# Designing a minibinder against NusG

A phenylalanine on a loop of NusG, the bacterial transcription termination/antitermination protein, is the landmark of the site targeted here. The structures and binding outcomes that follow all come from computation, and none has been measured.

Target: MKKWYVIQVFAGYEGIIKADIEKSIEEKGLQEYFGDILIPSAKVKQFFDTSDPLKDQQLFPGYMLVEMEAVPEANRLVSSTPRVLKLLNAPLSKKEVERIAAQMRGDVLVSGESHRFELGKEVEIKEGPFAGFMGIIEHIDEESEKLTIMVSIFGRMTPVELNFEQVKQ

Starting binder: SRSIEELVAEFSRLYNRGDLERAIEVLYEMRRVMRSEDPSPENLAEFERLYDRWLAEARRELRRR

Co-folded model of the target and the binder:
Amino acid sequence: MKKWYVIQVFAGYEGIIKADIEKSIEEKGLQEYFGDILIPSAKVKQFFDTSDPLKDQQLFPGYMLVEMEAVPEANRLVSSTPRVLKLLNAPLSKKEVERIAAQMRGDVLVSGESHRFELGKEVEIKEGPFAGFMGIIEHIDEESEKLTIMVSIFGRMTPVELNFEQVKQ
Amino acid sequence: SRSIEELVAEFSRLYNRGDLERAIEVLYEMRRVMRSEDPSPENLAEFERLYDRWLAEARRELRRR
Repeated sequence: MKKWYVIQVFAGYEGIIKADIEKSIEEKGLQEYFGDILIPSAKVKQFFDTSDPLKDQQLFPGYMLVEMEAVPEANRLVSSTPRVLKLLNAPLSKKEVERIAAQMRGDVLVSGESHRFELGKEVEIKEGPFAGFMGIIEHIDEESEKLTIMVSIFGRMTPVELNFEQVKQ
Repeated sequence: SRSIEELVAEFSRLYNRGDLERAIEVLYEMRRVMRSEDPSPENLAEFERLYDRWLAEARRELRRR
């Protein structure tokens, strides 16, 4: 099943990287694992940030969206493409993709969501056995509303799976 | 046998879905594994403190059912 993934790339190379990925897909015969590739505009970056202008000043240059199945061959194709820095493990929800696509078309979306979880962000756990711990988001499963958070306990980094409501944003 | 990391992850999953009896069993295995690894005194002290807390919390939640 194909989902939408974020890839981090060298800023300014998004168009070249899209073409390189498309060529590699054809050369390796992996078309069945891939769908569309989107390059978000500055409007999409504002949409990812909150509506607060001071908090929204961070631009997300070097981000692209790819519709793909996360099988080893497809992951390797994307990750091995020149100037791709990282394939993020967290798929976007269908609603988030639709909001991004509408924003790229120039449609005005009614803002209702102020926060989303982000890979690599440090968060505090507020409920459950790990309440009070700080950790770093490693994986986001929007469909099941679960996070995998890396927590340092007992002298080791330990992945724990939590529900969205167990974590402070 | 399973690593501490695997046992902690399993404990988290079992606790979150409400399978507290199995979560407690995982805590017992976690304690055996932690002690067999000859941890530093600091890591052992942290483990024993969290273990006592987690066990008490799991037992309290089990009684509420």

That phenylalanine is Phe154, and all three binder helices touch it. The site also includes the Pro129–Phe130 loop and a strand running from Arg156 to Leu162. The binder has 65 residues, so numbers above 100 always belong to NusG. Each trial is compared with the template, the best design so far.

## Trial 1

Q: What comes of aspartate in place of Glu5 and tyrosine in place of Phe47?

A: The variant is a poorer predicted binder and is dropped. In helix 1, the shorter Asp5 forms a salt bridge with Arg156 but no longer reaches Thr158, and Ile4 loses Arg156. In helix 3, Tyr47 still meets Phe154, though its hydroxyl may suit that greasy contact less well.

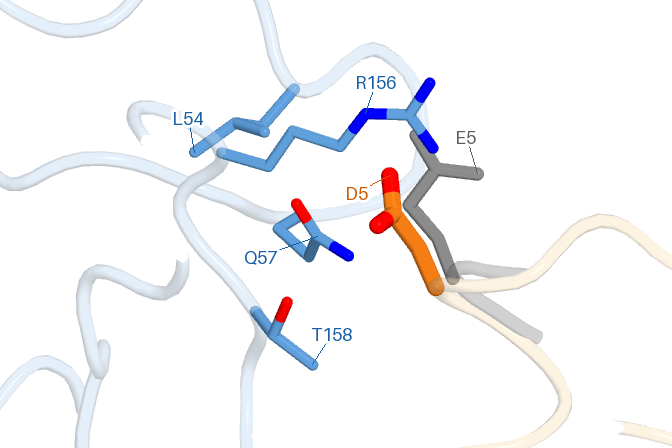
Aspartate in place of Glu5 near Arg156 and Thr158, with the old side chain gray, the new one orange and target residues blue. Each close-up shows one of several predicted models, with close polar atoms joined by dashes; a bond that most other predictions lack is treated as absent in the text.

## Trial 2

Q: What about proline in place of Phe11 and tryptophan in place of Tyr15?

A: The pair underperforms badly in silico. Both original helix 1 rings rest on Pro129, whereas the variant has no reliable placement. Proline may distort the helix, or tryptophan may crowd the loop.

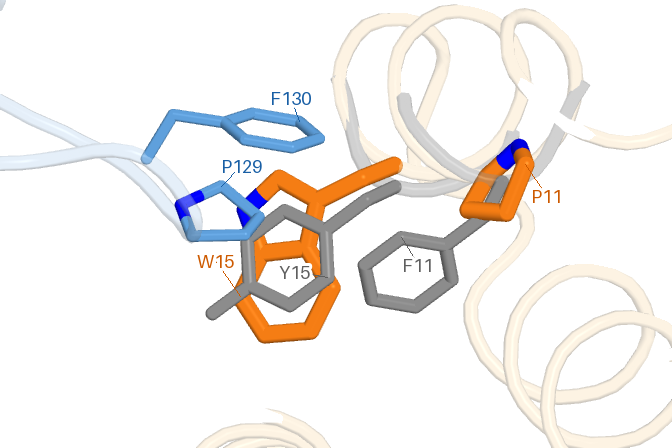
Proline in place of Phe11 and tryptophan in place of Tyr15, overlaid on the earlier pose near Pro129 and Phe130.

## Trial 3

Q: How do serine in place of Ala9 and methionine in place of Glu57 fare?

A: They give a better predicted binder, which becomes the template. Ala9 only grazes Pro159, while serine hydrogen-bonds to its backbone. In helix 3, Glu57 hardly reaches Pro129, while methionine lies against it and Gly128, plausibly a better match for this uncharged turn.

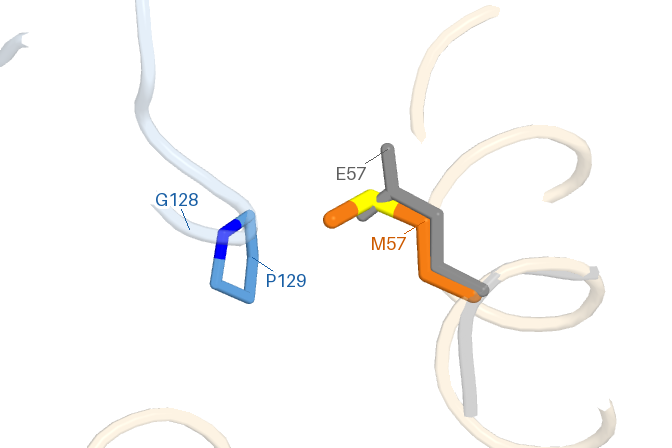
Methionine in place of Glu57, beside Gly128 and Pro129.

## Trial 4

Q: What follows from alanine in place of Ser9 and glutamine in place of Glu46?

A: Predicted binding is essentially unchanged, and the template stays. Gln46 keeps glutamate's packing and backbone hydrogen bond at Phe154, so the charge seems unnecessary. Ala9 gives up the Pro159 bond and Arg13 leaves Glu161, hinting that neither contact is essential.

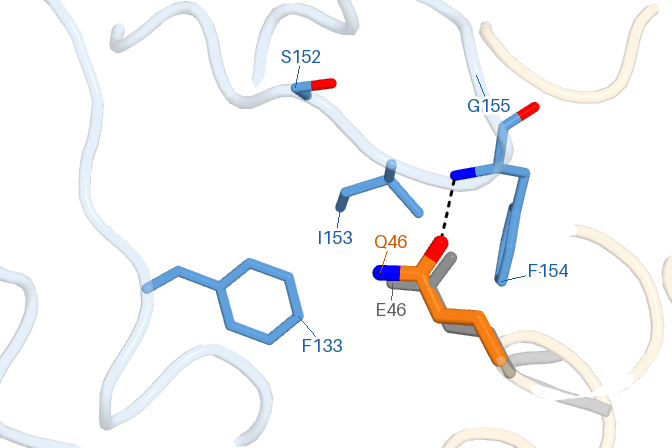
Glutamine in place of Glu46, near Phe133, Ile153 and Phe154.

## Trial 5

Q: What happens with tyrosine in place of Ser12 and histidine in place of Arg13?

A: The result is a much poorer predicted binder. Ser12 touches Phe130 and bonds to the Glu161 backbone. Tyrosine trades that bond for one to Gln166 and spreads onto Pro129, Val160 and Leu162. However, His13 and Asn16 lose Glu161, and Met57 loses Gly128. The large ring may displace its neighbors.

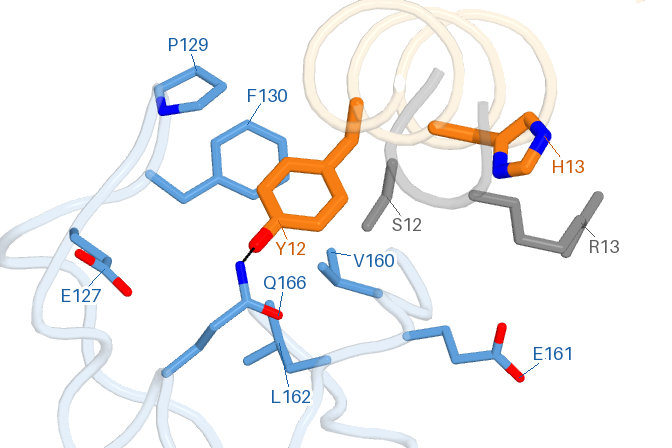
Tyrosine in place of Ser12 and histidine in place of Arg13, near Phe130, Glu161 and Gln166.

## Trial 6

Q: How about histidine in place of Ser12 and phenylalanine in place of Leu50?

A: In silico, this variant underperforms by a wide margin. His12 keeps serine's contacts and adds Pro129, Val160 and Leu162, but Arg13 and Asn16 lose Glu161. In helix 3, Phe50 retains Phe133 and Phe154 but misses Ile153, and Ile4 leaves Phe154. Either ring could be too bulky.

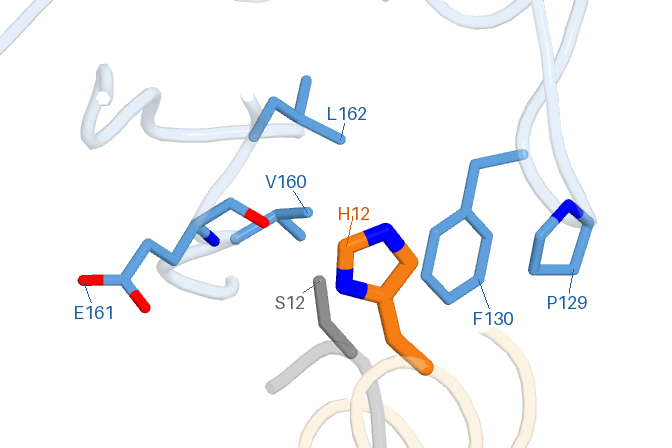
Histidine in place of Ser12, near Phe130, Val160 and Leu162.

## Trial 7

Q: What is the effect of asparagine in place of Arg13 and alanine in place of Asn16?

A: The design is a poorer predicted binder. Asn13 scarcely reaches Glu161, where arginine packs. Alanine cannot make Asn16's hydrogen bonds to Gln166 and the Glu161 backbone, and Ser12's bond goes too, which probably loosens this end of helix 1.

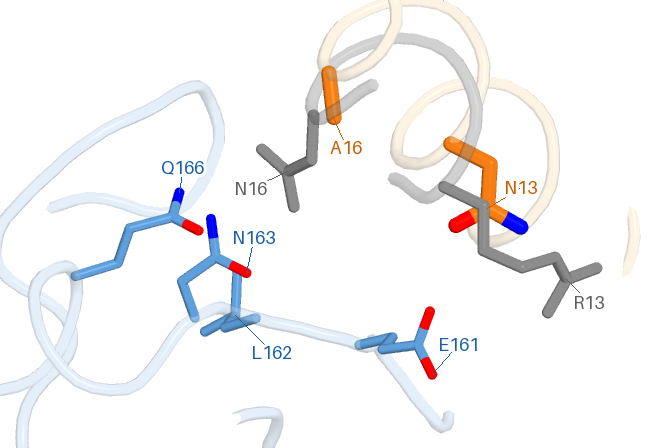
Asparagine in place of Arg13 and alanine in place of Asn16, near Glu161 and Gln166.

## Trial 8

Q: Where do glutamate in place of Ser9 and arginine in place of Glu37 lead?

A: To a far poorer predicted binder. Glu9 touches Pro159 without serine's hydrogen bond. In helix 2, Arg37 loses the salt bridge to Arg156, which Ile4 also leaves. Repulsion between the two arginines is a likely contributor.

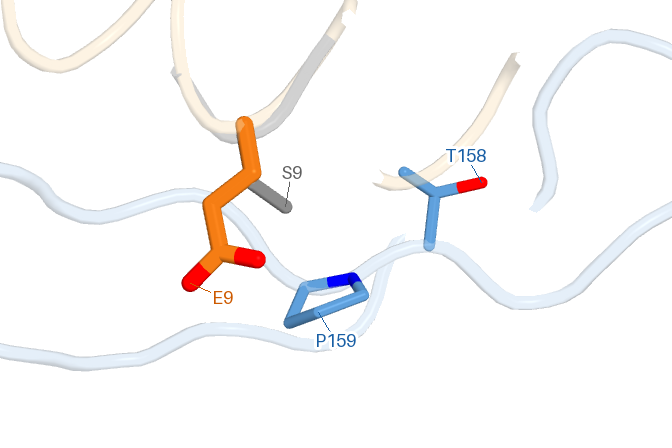
Glutamate in place of Ser9, beside Thr158 and Pro159.

## Trial 9

Q: What do tryptophan in place of Glu46 and isoleucine in place of Arg53 do?

A: They underperform in silico, and the binder shifts position. Trp46 covers Phe133, Ile153 and Phe154 but loses the backbone bond to Phe154. Ile53 loses arginine's bond to Pro129 and only brushes the target's Leu59. Ile4, Arg13 and Met57 also shed contacts, suggesting that the added packing disturbs the overall fit.

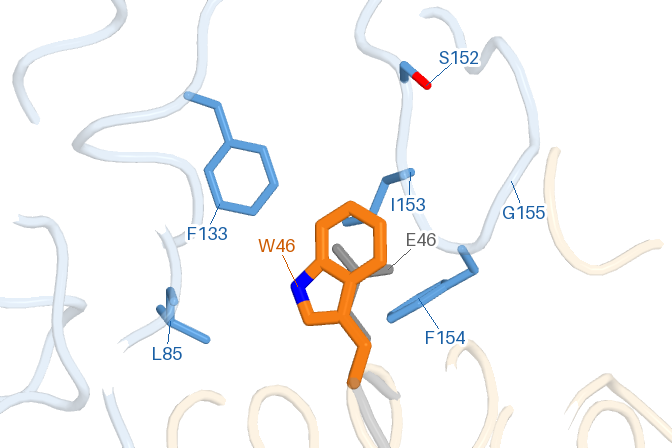
Tryptophan in place of Glu46, near Phe133, Ile153 and Phe154.

## Trial 10

Q: And threonine in place of Ser9, with aspartate in place of Arg53?

A: The variant holds level in silico, so the template stands. Threonine's hydroxyl preserves the Pro159 bond. Val8 gains Phe154, and Arg13 leaves Glu161. Asp53 makes no lasting contact, so arginine's bond to the Pro129 backbone appears dispensable.

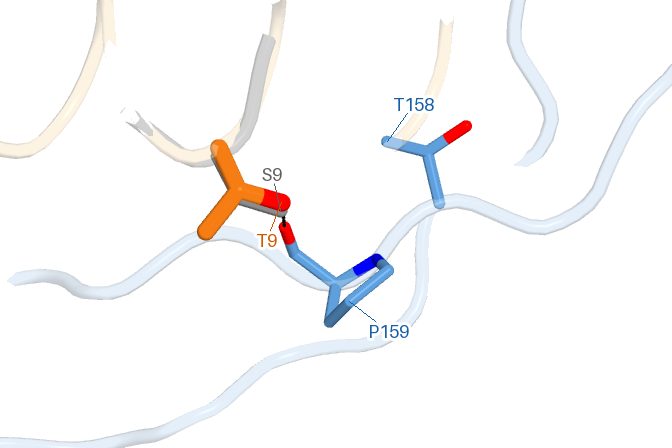
Threonine in place of Ser9, beside Thr158 and Pro159.

## Trial 11

Q: What results from phenylalanine in place of Leu50 and tryptophan in place of Arg53?

A: A much poorer predicted binder, with no dependable pose. Leu50 fits against Phe133, Ile153 and Phe154, and Arg53 reaches Pro129. Two large rings a helical turn apart may overfill this space.

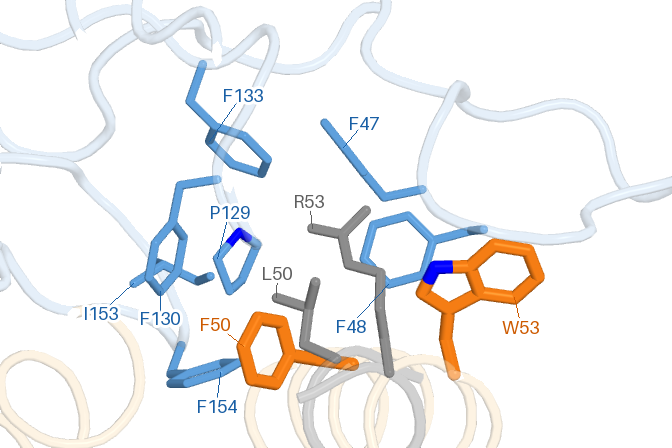
Phenylalanine in place of Leu50 and tryptophan in place of Arg53, near Pro129, Phe133 and Phe154.

## Trial 12

Q: How does the binder take aspartate in place of Ile4 and lysine in place of Ser12?

A: It underperforms severely in silico, and its placement becomes uncertain. In the template, Ile4 lies against Phe154 and Arg156, and Ser12 against Phe130. Both mutations put a charge beside an aromatic ring, where shedding water is probably costly.

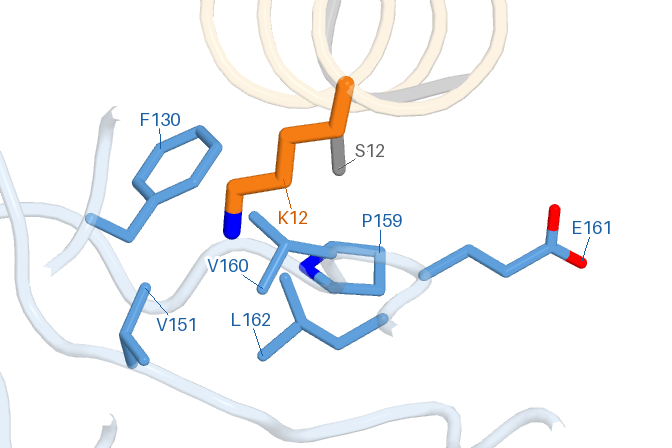
Lysine in place of Ser12, overlaid on the earlier pose near Phe130, Val160 and Glu161.

## Trial 13

Q: What comes of alanine in place of Ser12 and proline in place of Asp52?

A: The variant outperforms the template in silico and replaces it. Ala12 keeps Phe130 without the Glu161 bond, suggesting that smallness matters more than a hydroxyl. Val8 gains Phe154 and Asn43 bonds to the Gly155 backbone, while Ile4 and Glu5 leave Arg156 and Arg13 loosens from Glu161. Neither residue at 52, in helix 3, engages NusG, so contacts leave proline's role unexplained.

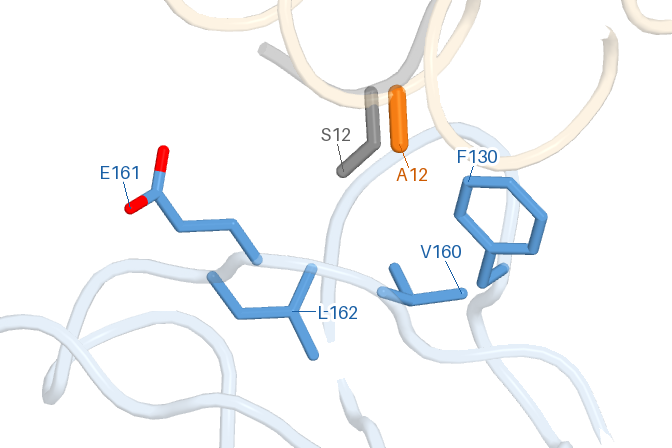
Alanine in place of Ser12, near Phe130, Val160 and Glu161.

## Trial 14

Q: What about proline in place of Glu5 and phenylalanine in place of Leu20?

A: This is a better predicted binder and is carried forward. Pro5 rests on Arg156, whereas Glu5 touches Thr158, and Phe11 gains Phe130. Proline is often tolerated near a helix's start, as here. Position 20, in helix 2, stays off the target, so any contribution is presumably indirect.

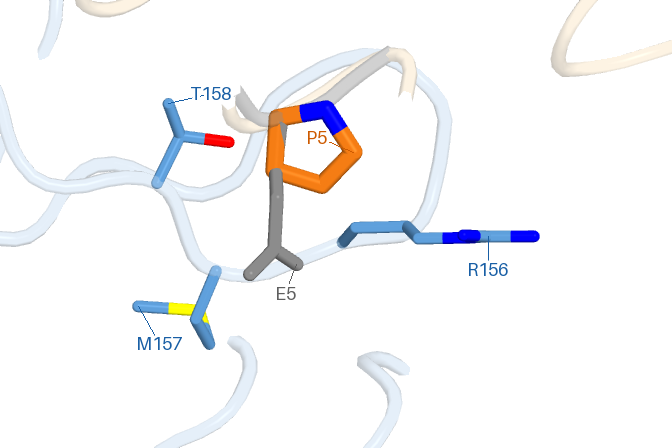
Proline in place of Glu5, near Arg156 and Thr158.

## Trial 15

Q: How do tyrosine in place of Arg13 and lysine in place of Phe47 fare?

A: They underperform heavily in silico. Tyr13, like arginine, merely skims Glu161. Lys47 still touches Phe154, but a flexible, charged chain probably substitutes poorly for a ring. Val8 gains Ile153, while Leu50 and Trp54 lose it.

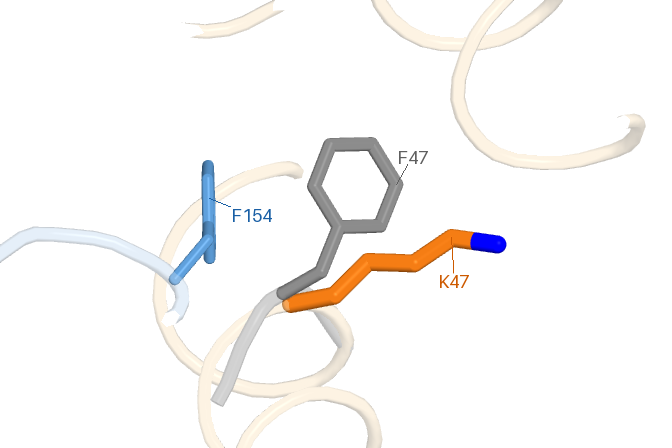
Lysine in place of Phe47, beside Phe154.

## Trial 16

Q: What happens with isoleucine in place of Val8 and tyrosine in place of Phe47?

A: The design is a poorer predicted binder. In helix 1, Ile8 keeps valine's contacts with Phe130, Phe154 and Thr158 and adds Ile153, but Leu50 and Trp54 lose Ile153. Tyr47 stays on Phe154. Either mutation could be responsible.

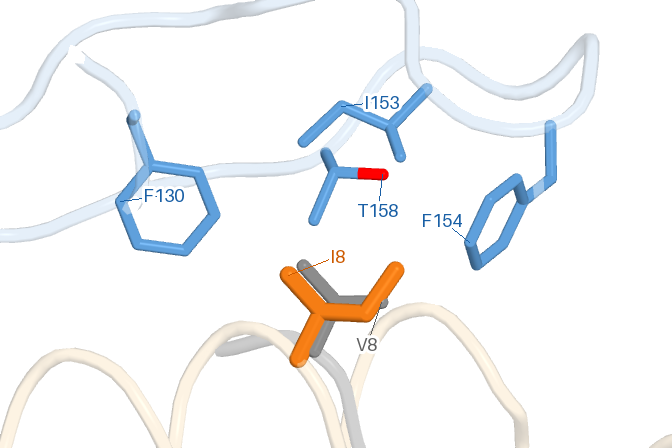
Isoleucine in place of Val8, among Phe130, Ile153, Phe154 and Thr158.

## Trial 17

Q: What follows from isoleucine in place of Val8 and alanine in place of Ser36?

A: The variant underperforms in silico. Position 36, in helix 2, has no stable target contact either way. Ile8 again gains Ile153 as Leu50 and Trp54 lose it, this time with Phe47 intact. The repetition suggests that isoleucine's extra carbon crowds out helix 3.

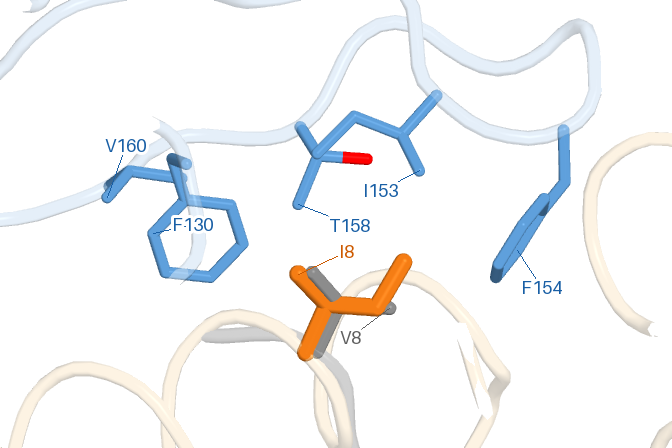
Isoleucine in place of Val8, near Phe130, Ile153 and Val160.

## The final design

The best design comes from trial 14 and carries Pro5, Ser9, Ala12, Phe20, Pro52 and Met57. It is a far better predicted binder than the start, with a confidently modelled interface.

Final binder: SRSIPELVSEFARLYNRGDFERAIEVLYEMRRVMRSEDPSPENLAEFERLYPRWLAMARRELRRR

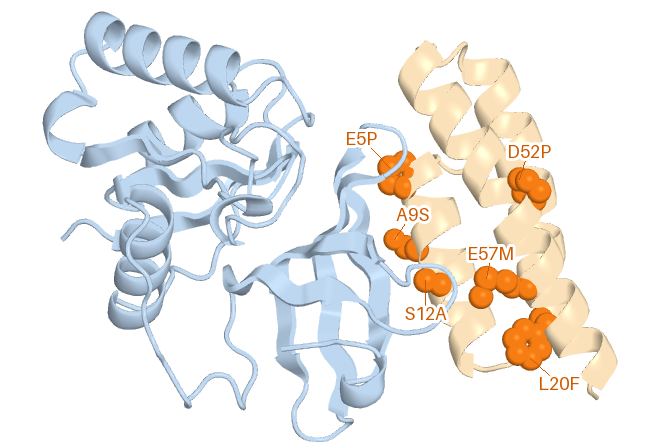
The final complex, with NusG pale blue, the binder pale orange and side chains that differ from the start as orange spheres.

## What NusG wants from a binder

The predictions favor a close-fitting nonpolar surround for Phe154, supplied by Ile4, Val8, Met34, Phe47, Leu50 and Trp54, with the last two also reaching Ile153. Phe11, Tyr15, Trp54 and Met57 cover the Pro129 loop, and position 12 does best small, against Phe130.

At the edges, they favor hydrogen bonds from Asn16 to Glu161 and Gln166, backbone bonds from Asn43 and glutamate or glutamine at 46 to the Phe154 loop, and Glu37 opposite Arg156. Position 9 accepts alanine, serine or threonine, and Arg53 seems replaceable.

They disfavor extra bulk at 8, 12 and 50, tyrosine or lysine at 47, aspartate at 4, arginine at 37 and proline at 11. Because every mutation comes paired with another, these preferences remain inferences.